The target is TonB from Mucilaginibacter, possibly a single domain of the protein.

Target sequence: MKRILSAAMFIMGALATKAQTTDTTKAKDPVFTSVEQVPVFPGGLQKLAILIHENFKYPKGDTIEGRVYVVFVVEKDGSLSDLKIAKSLSKATDTEALRLIKMTSPWQPGMRGGQPVRVQYALPINFKRSH

Starting minibinder sequence: SLRRILRLVKYTTAHIRRLNDYLEIAEAAGDPEKLEKYLNSFLITFAVGVYLLGRLSRYPEARRVAERFDRILDRAYRRFERIVARVERRLAAQ

Backbone model:
Amino acid sequence: MKRILSAAMFIMGALATKAQTTDTTKAKDPVFTSVEQVPVFPGGLQKLAILIHENFKYPKGDTIEGRVYVVFVVEKDGSLSDLKIAKSLSKATDTEALRLIKMTSPWQPGMRGGQPVRVQYALPINFKRSH
Amino acid sequence: SLRRILRLVKYTTAHIRRLNDYLEIAEAAGDPEKLEKYLNSFLITFAVGVYLLGRLSRYPEARRVAERFDRILDRAYRRFERIVARVERRLAAQ
Repeated sequence: MKRILSAAMFIMGALATKAQTTDTTKAKDPVFTSVEQVPVFPGGLQKLAILIHENFKYPKGDTIEGRVYVVFVVEKDGSLSDLKIAKSLSKATDTEALRLIKMTSPWQPGMRGGQPVRVQYALPINFKRSH
Repeated sequence: SLRRILRLVKYTTAHIRRLNDYLEIAEAAGDPEKLEKYLNSFLITFAVGVYLLGRLSRYPEARRVAERFDRILDRAYRRFERIVARVERRLAAQ
């Protein structure tokens, strides 16, 4: 086991507690955080950034700047689920961040052992007023 | 506990920076196996970092540490995006 994987297992212990609670309360497949192939937005990260930028709508009347972090699951079929705000900025910015992430569906799913699996992903959405 | 979260934040900060360094080395070497390995490790580590930021942000006494960690994660992700963009351009030119 690589040193990186050992440290990731320690940190993932806290995440696994959250994931274990989800797994024990519902008959869903496990969510992985370590996979051979990560989920991919069709066309790659550059096209994802362009899509988000082109559809970005700064909330009207909101001057707050910062980052909203969204955590979600990429499902085996590439659909997105379990969208959560991991770090909030404001209700309006959080709502916009969720809207933007939802419109990126579907993705190419992550792979483990040659099989598509459920994978947790996180994205920052920047709220910065431009001039 | 807050003490444990802060310890994990310190580790995650060092680790995510190292992963970006390793990605740039693998990019310069043209090593696709290491590129895939470090890309996967970065995304895992970033997701853990985002989780920790969410936990840390619930402690008012840690507000400045949370703000610093937020900037560290943002800088790390932007650097990661630039590396991936260069790799994607190289592959498209082949």

None of these binders has been made or tested; all structures and binding effects are computed predictions.

## Candidate 1

Three substitutions, L to K at position 8 and V to I at positions 48 and 50, give a predicted interface far worse than that of the template, the best design so far. In the template, binder V48 rests against target I11, binder L8 grazes it, and binder V50 meets target Y69. The candidate has no reliable pose. Added charge or bulk may disturb these hydrophobic contacts, but the effects cannot be separated.

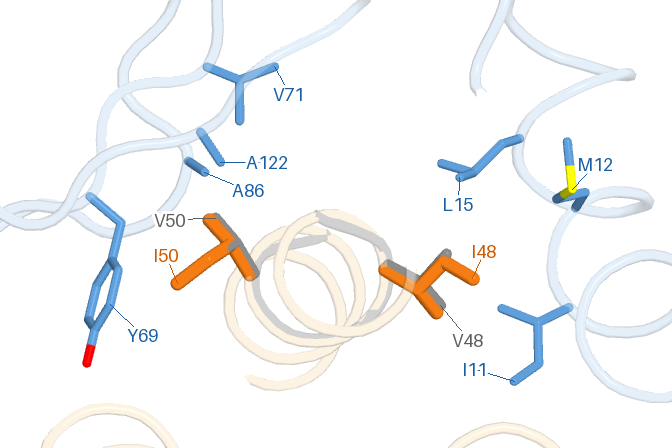
V to I at positions 48 and 50, overlaid on the template near target I11 and Y69, with old side chains gray, new ones orange and target residues blue. Only one of the repeated predictions is pictured each time, with dashes for its possible hydrogen bonds; the text goes by what most predictions agree on, which may be fewer bonds.

## Candidate 2

With F to I at position 46, the binder may well bind far less avidly, according to the prediction. F46, on the binder's second helix, lies against Y69, A122 and P124 on the target's strands. With isoleucine, no dependable pose emerges, suggesting that a shorter, branched side chain cannot replace the broad, flat ring.

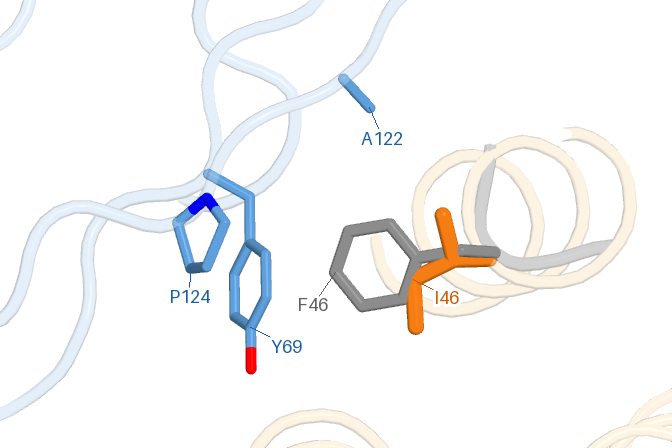
F to I at position 46, overlaid near target Y69, A122 and P124.

## Candidate 3

If we introduce N to V at position 40 and D to L at position 70, we expect much looser binding. Binder N40 hydrogen-bonds to the backbone of target V35, while binder D70 forms salt bridges with target R67 and K87. Neither hydrophobic replacement can make such bonds, and the pose becomes uncertain.

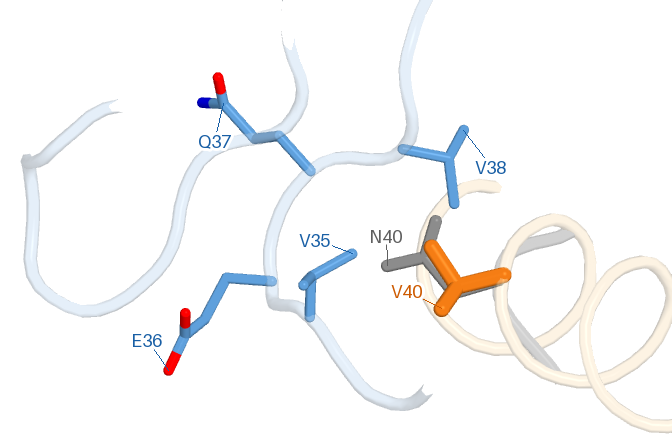
N to V at position 40, overlaid near target V35 and V38.

## Candidate 4

As a variant of the template, D to N at position 70 is predicted to be a far weaker binder. Besides its salt bridges, D70, on the binder's third helix, hydrogen-bonds with target Y69. Asparagine keeps the size and polarity, yet yields no trustworthy pose, so the negative charge is probably what matters.

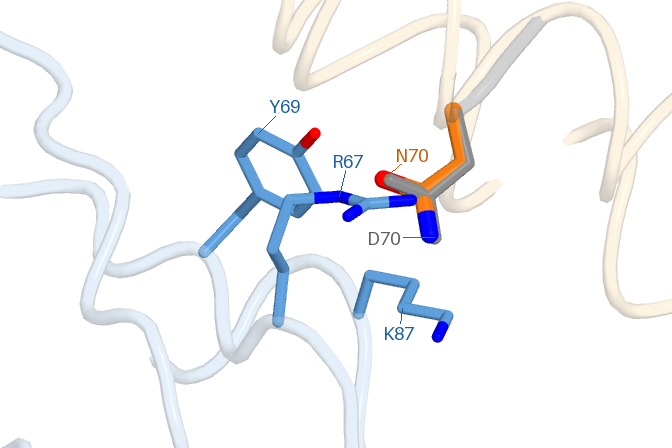
D to N at position 70, overlaid near target R67, Y69 and K87.

## Candidate 5

I to T at position 44 with Y to F at position 77 produces roughly equivalent predicted binding. Binder residue 44 trades packing against target T33 and S34 for a hydrogen bond to the T33 backbone. Binder F77 keeps target P124 but loses L123. Gains and losses may cancel, and the template stays.

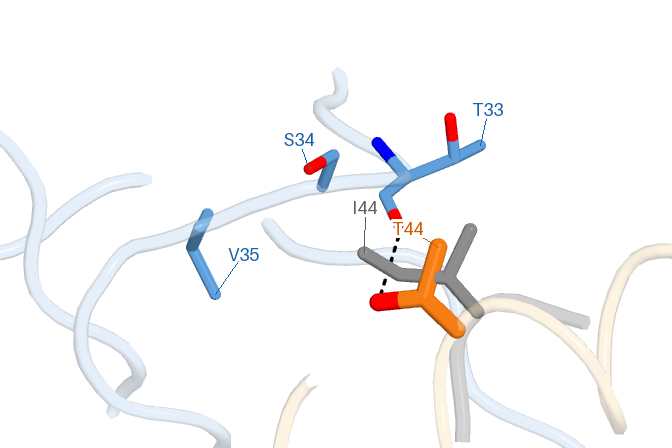
I to T at position 44, beside target T33, S34 and V35.

## Candidate 6

For L to Y at position 19 with F to H at position 46, the modelled interface is worse than the template's. Binder L19 has no lasting target contact, whereas F46 touches three residues. Histidine is flat but smaller and more polar, which may explain the uncertain pose, although position 19 could contribute.

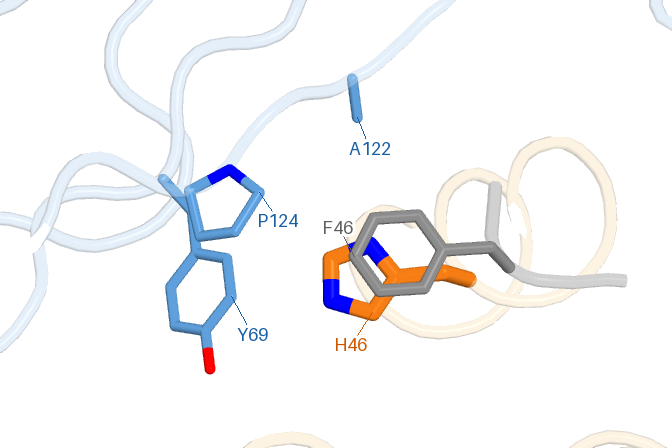
F to H at position 46, beside target Y69, A122 and P124.

## Candidate 7

With H to N at position 15 and L to I at position 73, the binder is expected to bind less avidly, and its placement is unclear. In the template, binder H15 makes no consistent target contact and L73 only brushes target Y69. These contacts do not explain the decline.

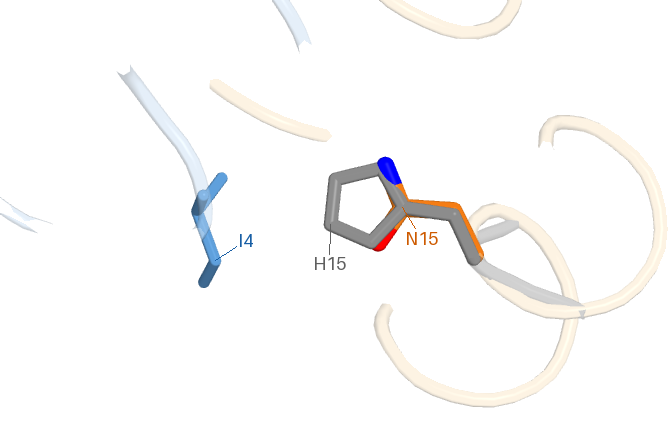
H to N at position 15, overlaid near target I4.

## Candidate 8

If we introduce F to G at position 80, predicted binding is much looser. Binder F80 covers L45 on a target helix. Glycine removes that hydrophobic cover and tends to destabilize helices; either effect could account for the lack of a settled pose.

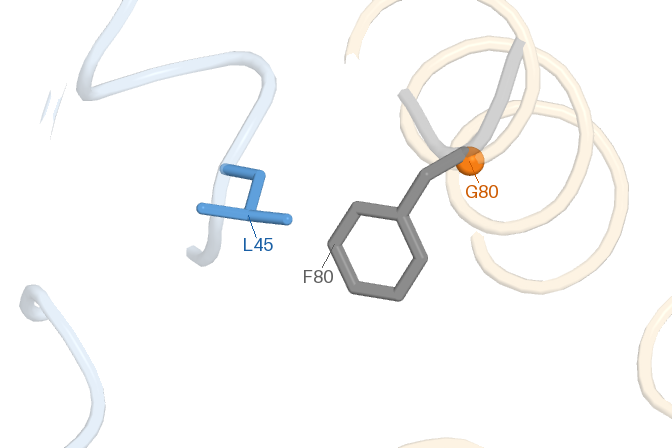
F to G at position 80, overlaid near target L45.

## Candidate 9

The variant with S to D at position 41 is a far weaker binder in the prediction, with no reliable pose. Binder S41 has no persistent target contact, so lost contacts offer no explanation. A charge may simply be poorly tolerated here.

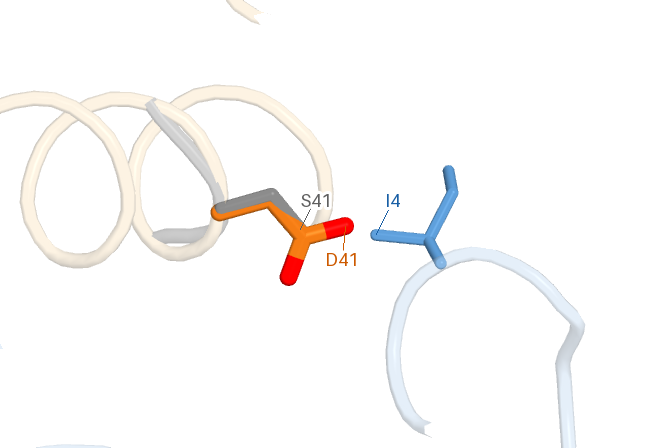
S to D at position 41, overlaid near target I4.

## Candidate 10

Combining P to R at position 32, A to F at position 47 and E to D at position 88 produces tighter predicted binding. Binder A47 hardly reaches target A122, but F47 settles against target V71 and Q120. Position 32 stays clear of the target, while the shorter D88 loses a hydrogen bond to the backbone of target L45. The new ring is the likeliest source of the gain, though it is not tested alone. This candidate becomes the template.

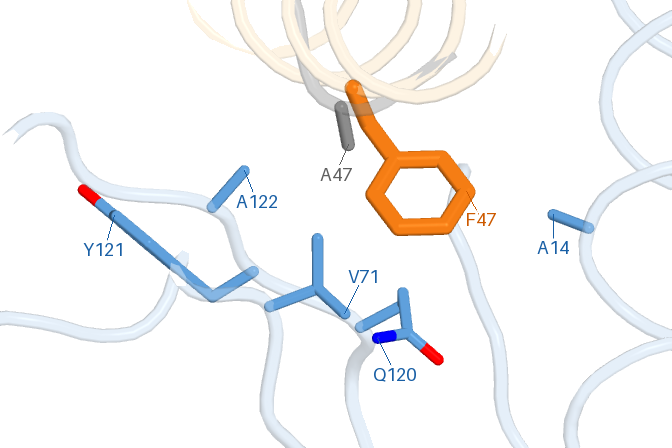
A to F at position 47, beside target V71, Q120 and A122.

## Candidate 11

For L to F at position 35 with I to Q at position 44, the modelled interface is far better than the template's. Binder position 35 makes no stable target contact before or after, and Q44 keeps target T33 while releasing S34. A polar side chain may suit this polar loop, but the contacts do not explain so large a gain. Both substitutions are carried forward.

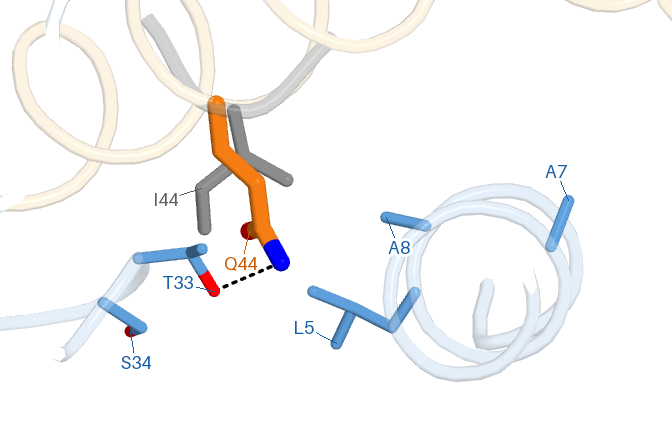
I to Q at position 44, beside target T33 and S34.

## Candidate 12

With E to V at position 36 and R to A at position 89, the model suggests far less avid binding. Binder E36 skims target E36 and Q37, and binder R89 skims target Q46. The replacements also touch only lightly, but the pose shifts and binder F47 loses target A122. The harm may therefore be indirect.

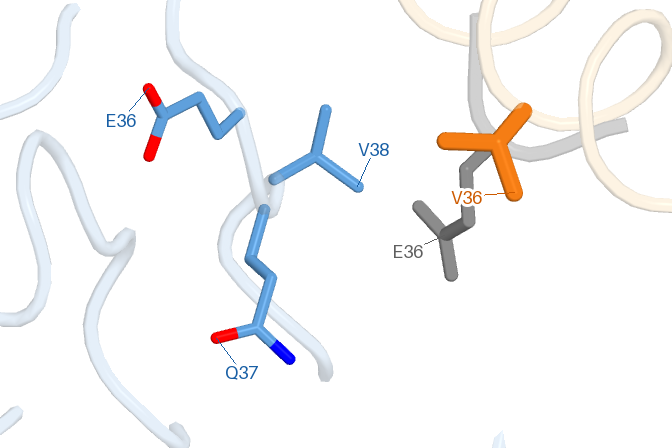
E to V at position 36, beside target E36, Q37 and V38.

## Candidate 13

If we introduce L to F at positions 52 and 53 and L to I at position 73, we expect much looser binding. Of these binder residues, only L53 engages the target firmly, at Y69 and K87. A ring there might crowd the neighbouring salt bridges, but the pose is uncertain and no single substitution can be blamed.

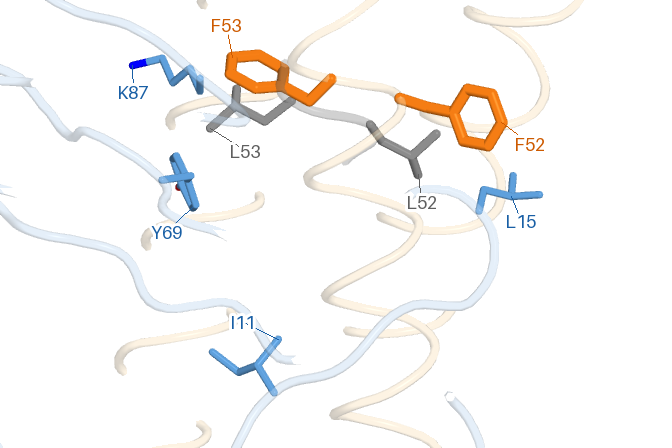
L to F at positions 52 and 53, with target I11, L15, Y69 and K87.

## Candidate 14

As a variant of the template, E to F at position 36 is a far weaker predicted binder. The ring presses against target E36 and Q37, which the glutamate only grazed, so more contact is not necessarily better. Together with the valine result, this suggests that hydrophobic side chains are ill suited to this polar stretch.

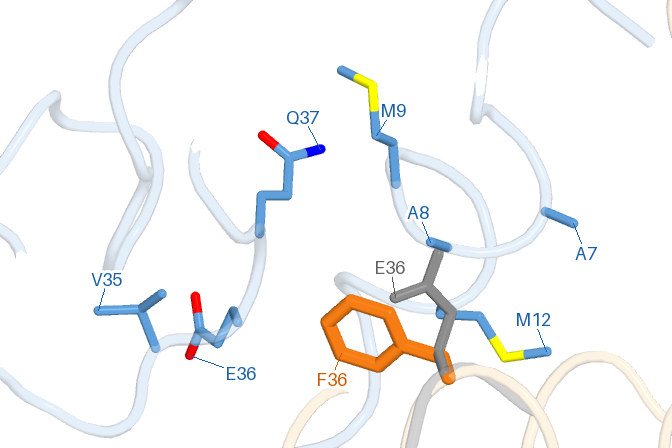
E to F at position 36, beside target V35, E36 and Q37.

## Candidate 15

D to Y at position 70 produces far looser computed binding and no dependable pose. Tyrosine is bulky and cannot form salt bridges with target R67 and K87. Like leucine and asparagine, it lacks the charge this site appears to need.

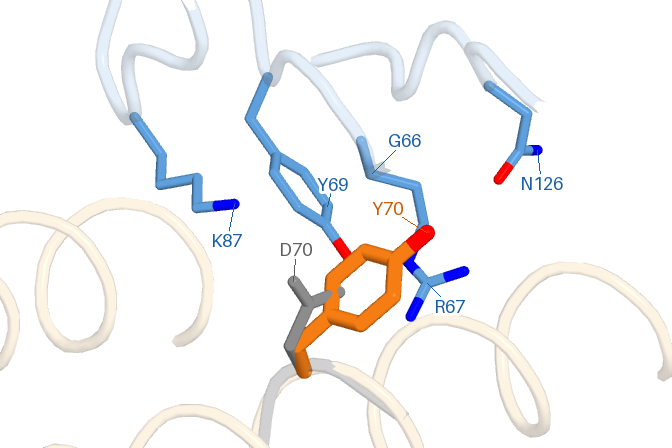
D to Y at position 70, overlaid near target R67, Y69 and K87.

## Candidate 16

For A to F at position 85, the predicted interface is better than the template's. Binder A85 touches only target Q46, whereas F85 also reaches L45. Covering more of this leucine plausibly outweighs a contact lost between binder F47 and target L15. The substitution joins the template.

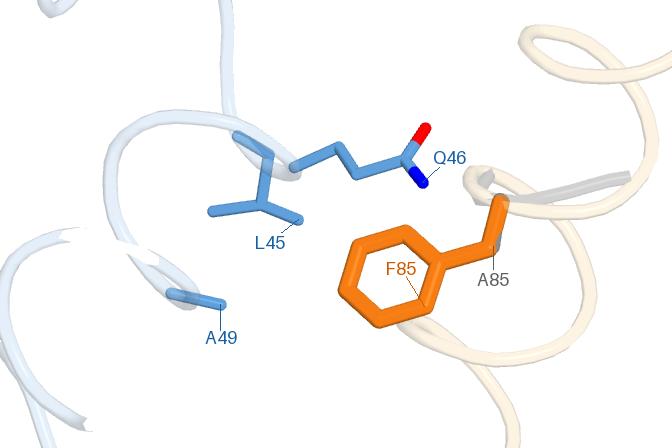
A to F at position 85, beside target L45, Q46 and A49.

## Candidate 17

With D to E at position 88, the binder may well bind more avidly, the model indicates. Binder D88 scarcely touches target Q46. The restored, longer glutamate lies against target G44 and L45 and hydrogen-bonds to the backbone of L45 and Q46, where a helix begins. Such exposed amides suit a carboxylate, so reach is probably the advantage. Binder L43 also gains contact with target V38. This substitution is kept.

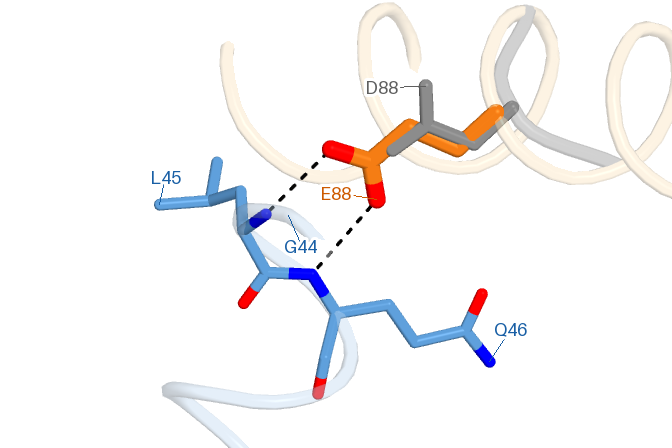
D to E at position 88, beside target G44, L45 and Q46.

## What the predictions favor

Candidate 17 is the best design overall, with a confidently modelled interface and far better predicted binding than the start. It carries R32, F35, Q44, F47 and F85.

Final sequence: SLRRILRLVKYTTAHIRRLNDYLEIAEAAGDREKFEKYLNSFLQTFFVGVYLLGRLSRYPEARRVAERFDRILDRAYRRFERIVFRVERRLAAQ

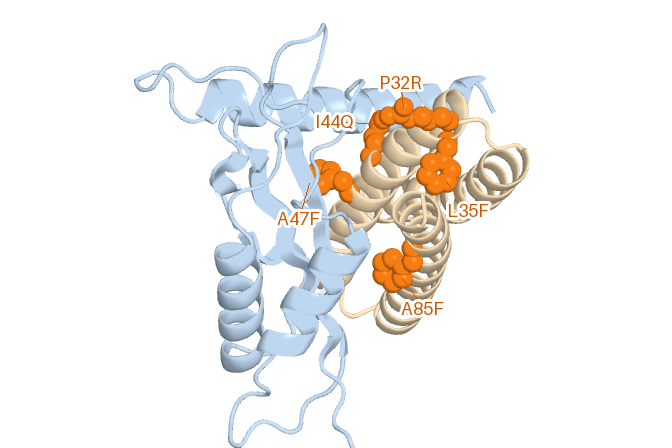
The final complex, with the target pale blue, the binder pale orange and side chains that differ from the start as orange spheres.

On the target's strands, the predictions favor binder F46 against Y69, A122 and P124, and apparently a second ring, F47, against V71 and Q120 to A122. Alongside, they favor the negative charge of binder D70, paired with target R67 and K87; binder D74 also pairs with R67.

Around target L45, they favor hydrophobic cover from binder F80 and F85, with E88 long enough to reach the backbone. The target's T33 and S34 loop accepts a polar residue: in the final model, binder Q44 hydrogen-bonds to S34.

The changes to avoid are neutral residues at binder position 70, smaller side chains at 46, glycine at 80, aspartate at 41 or 88, and hydrophobic residues at 36.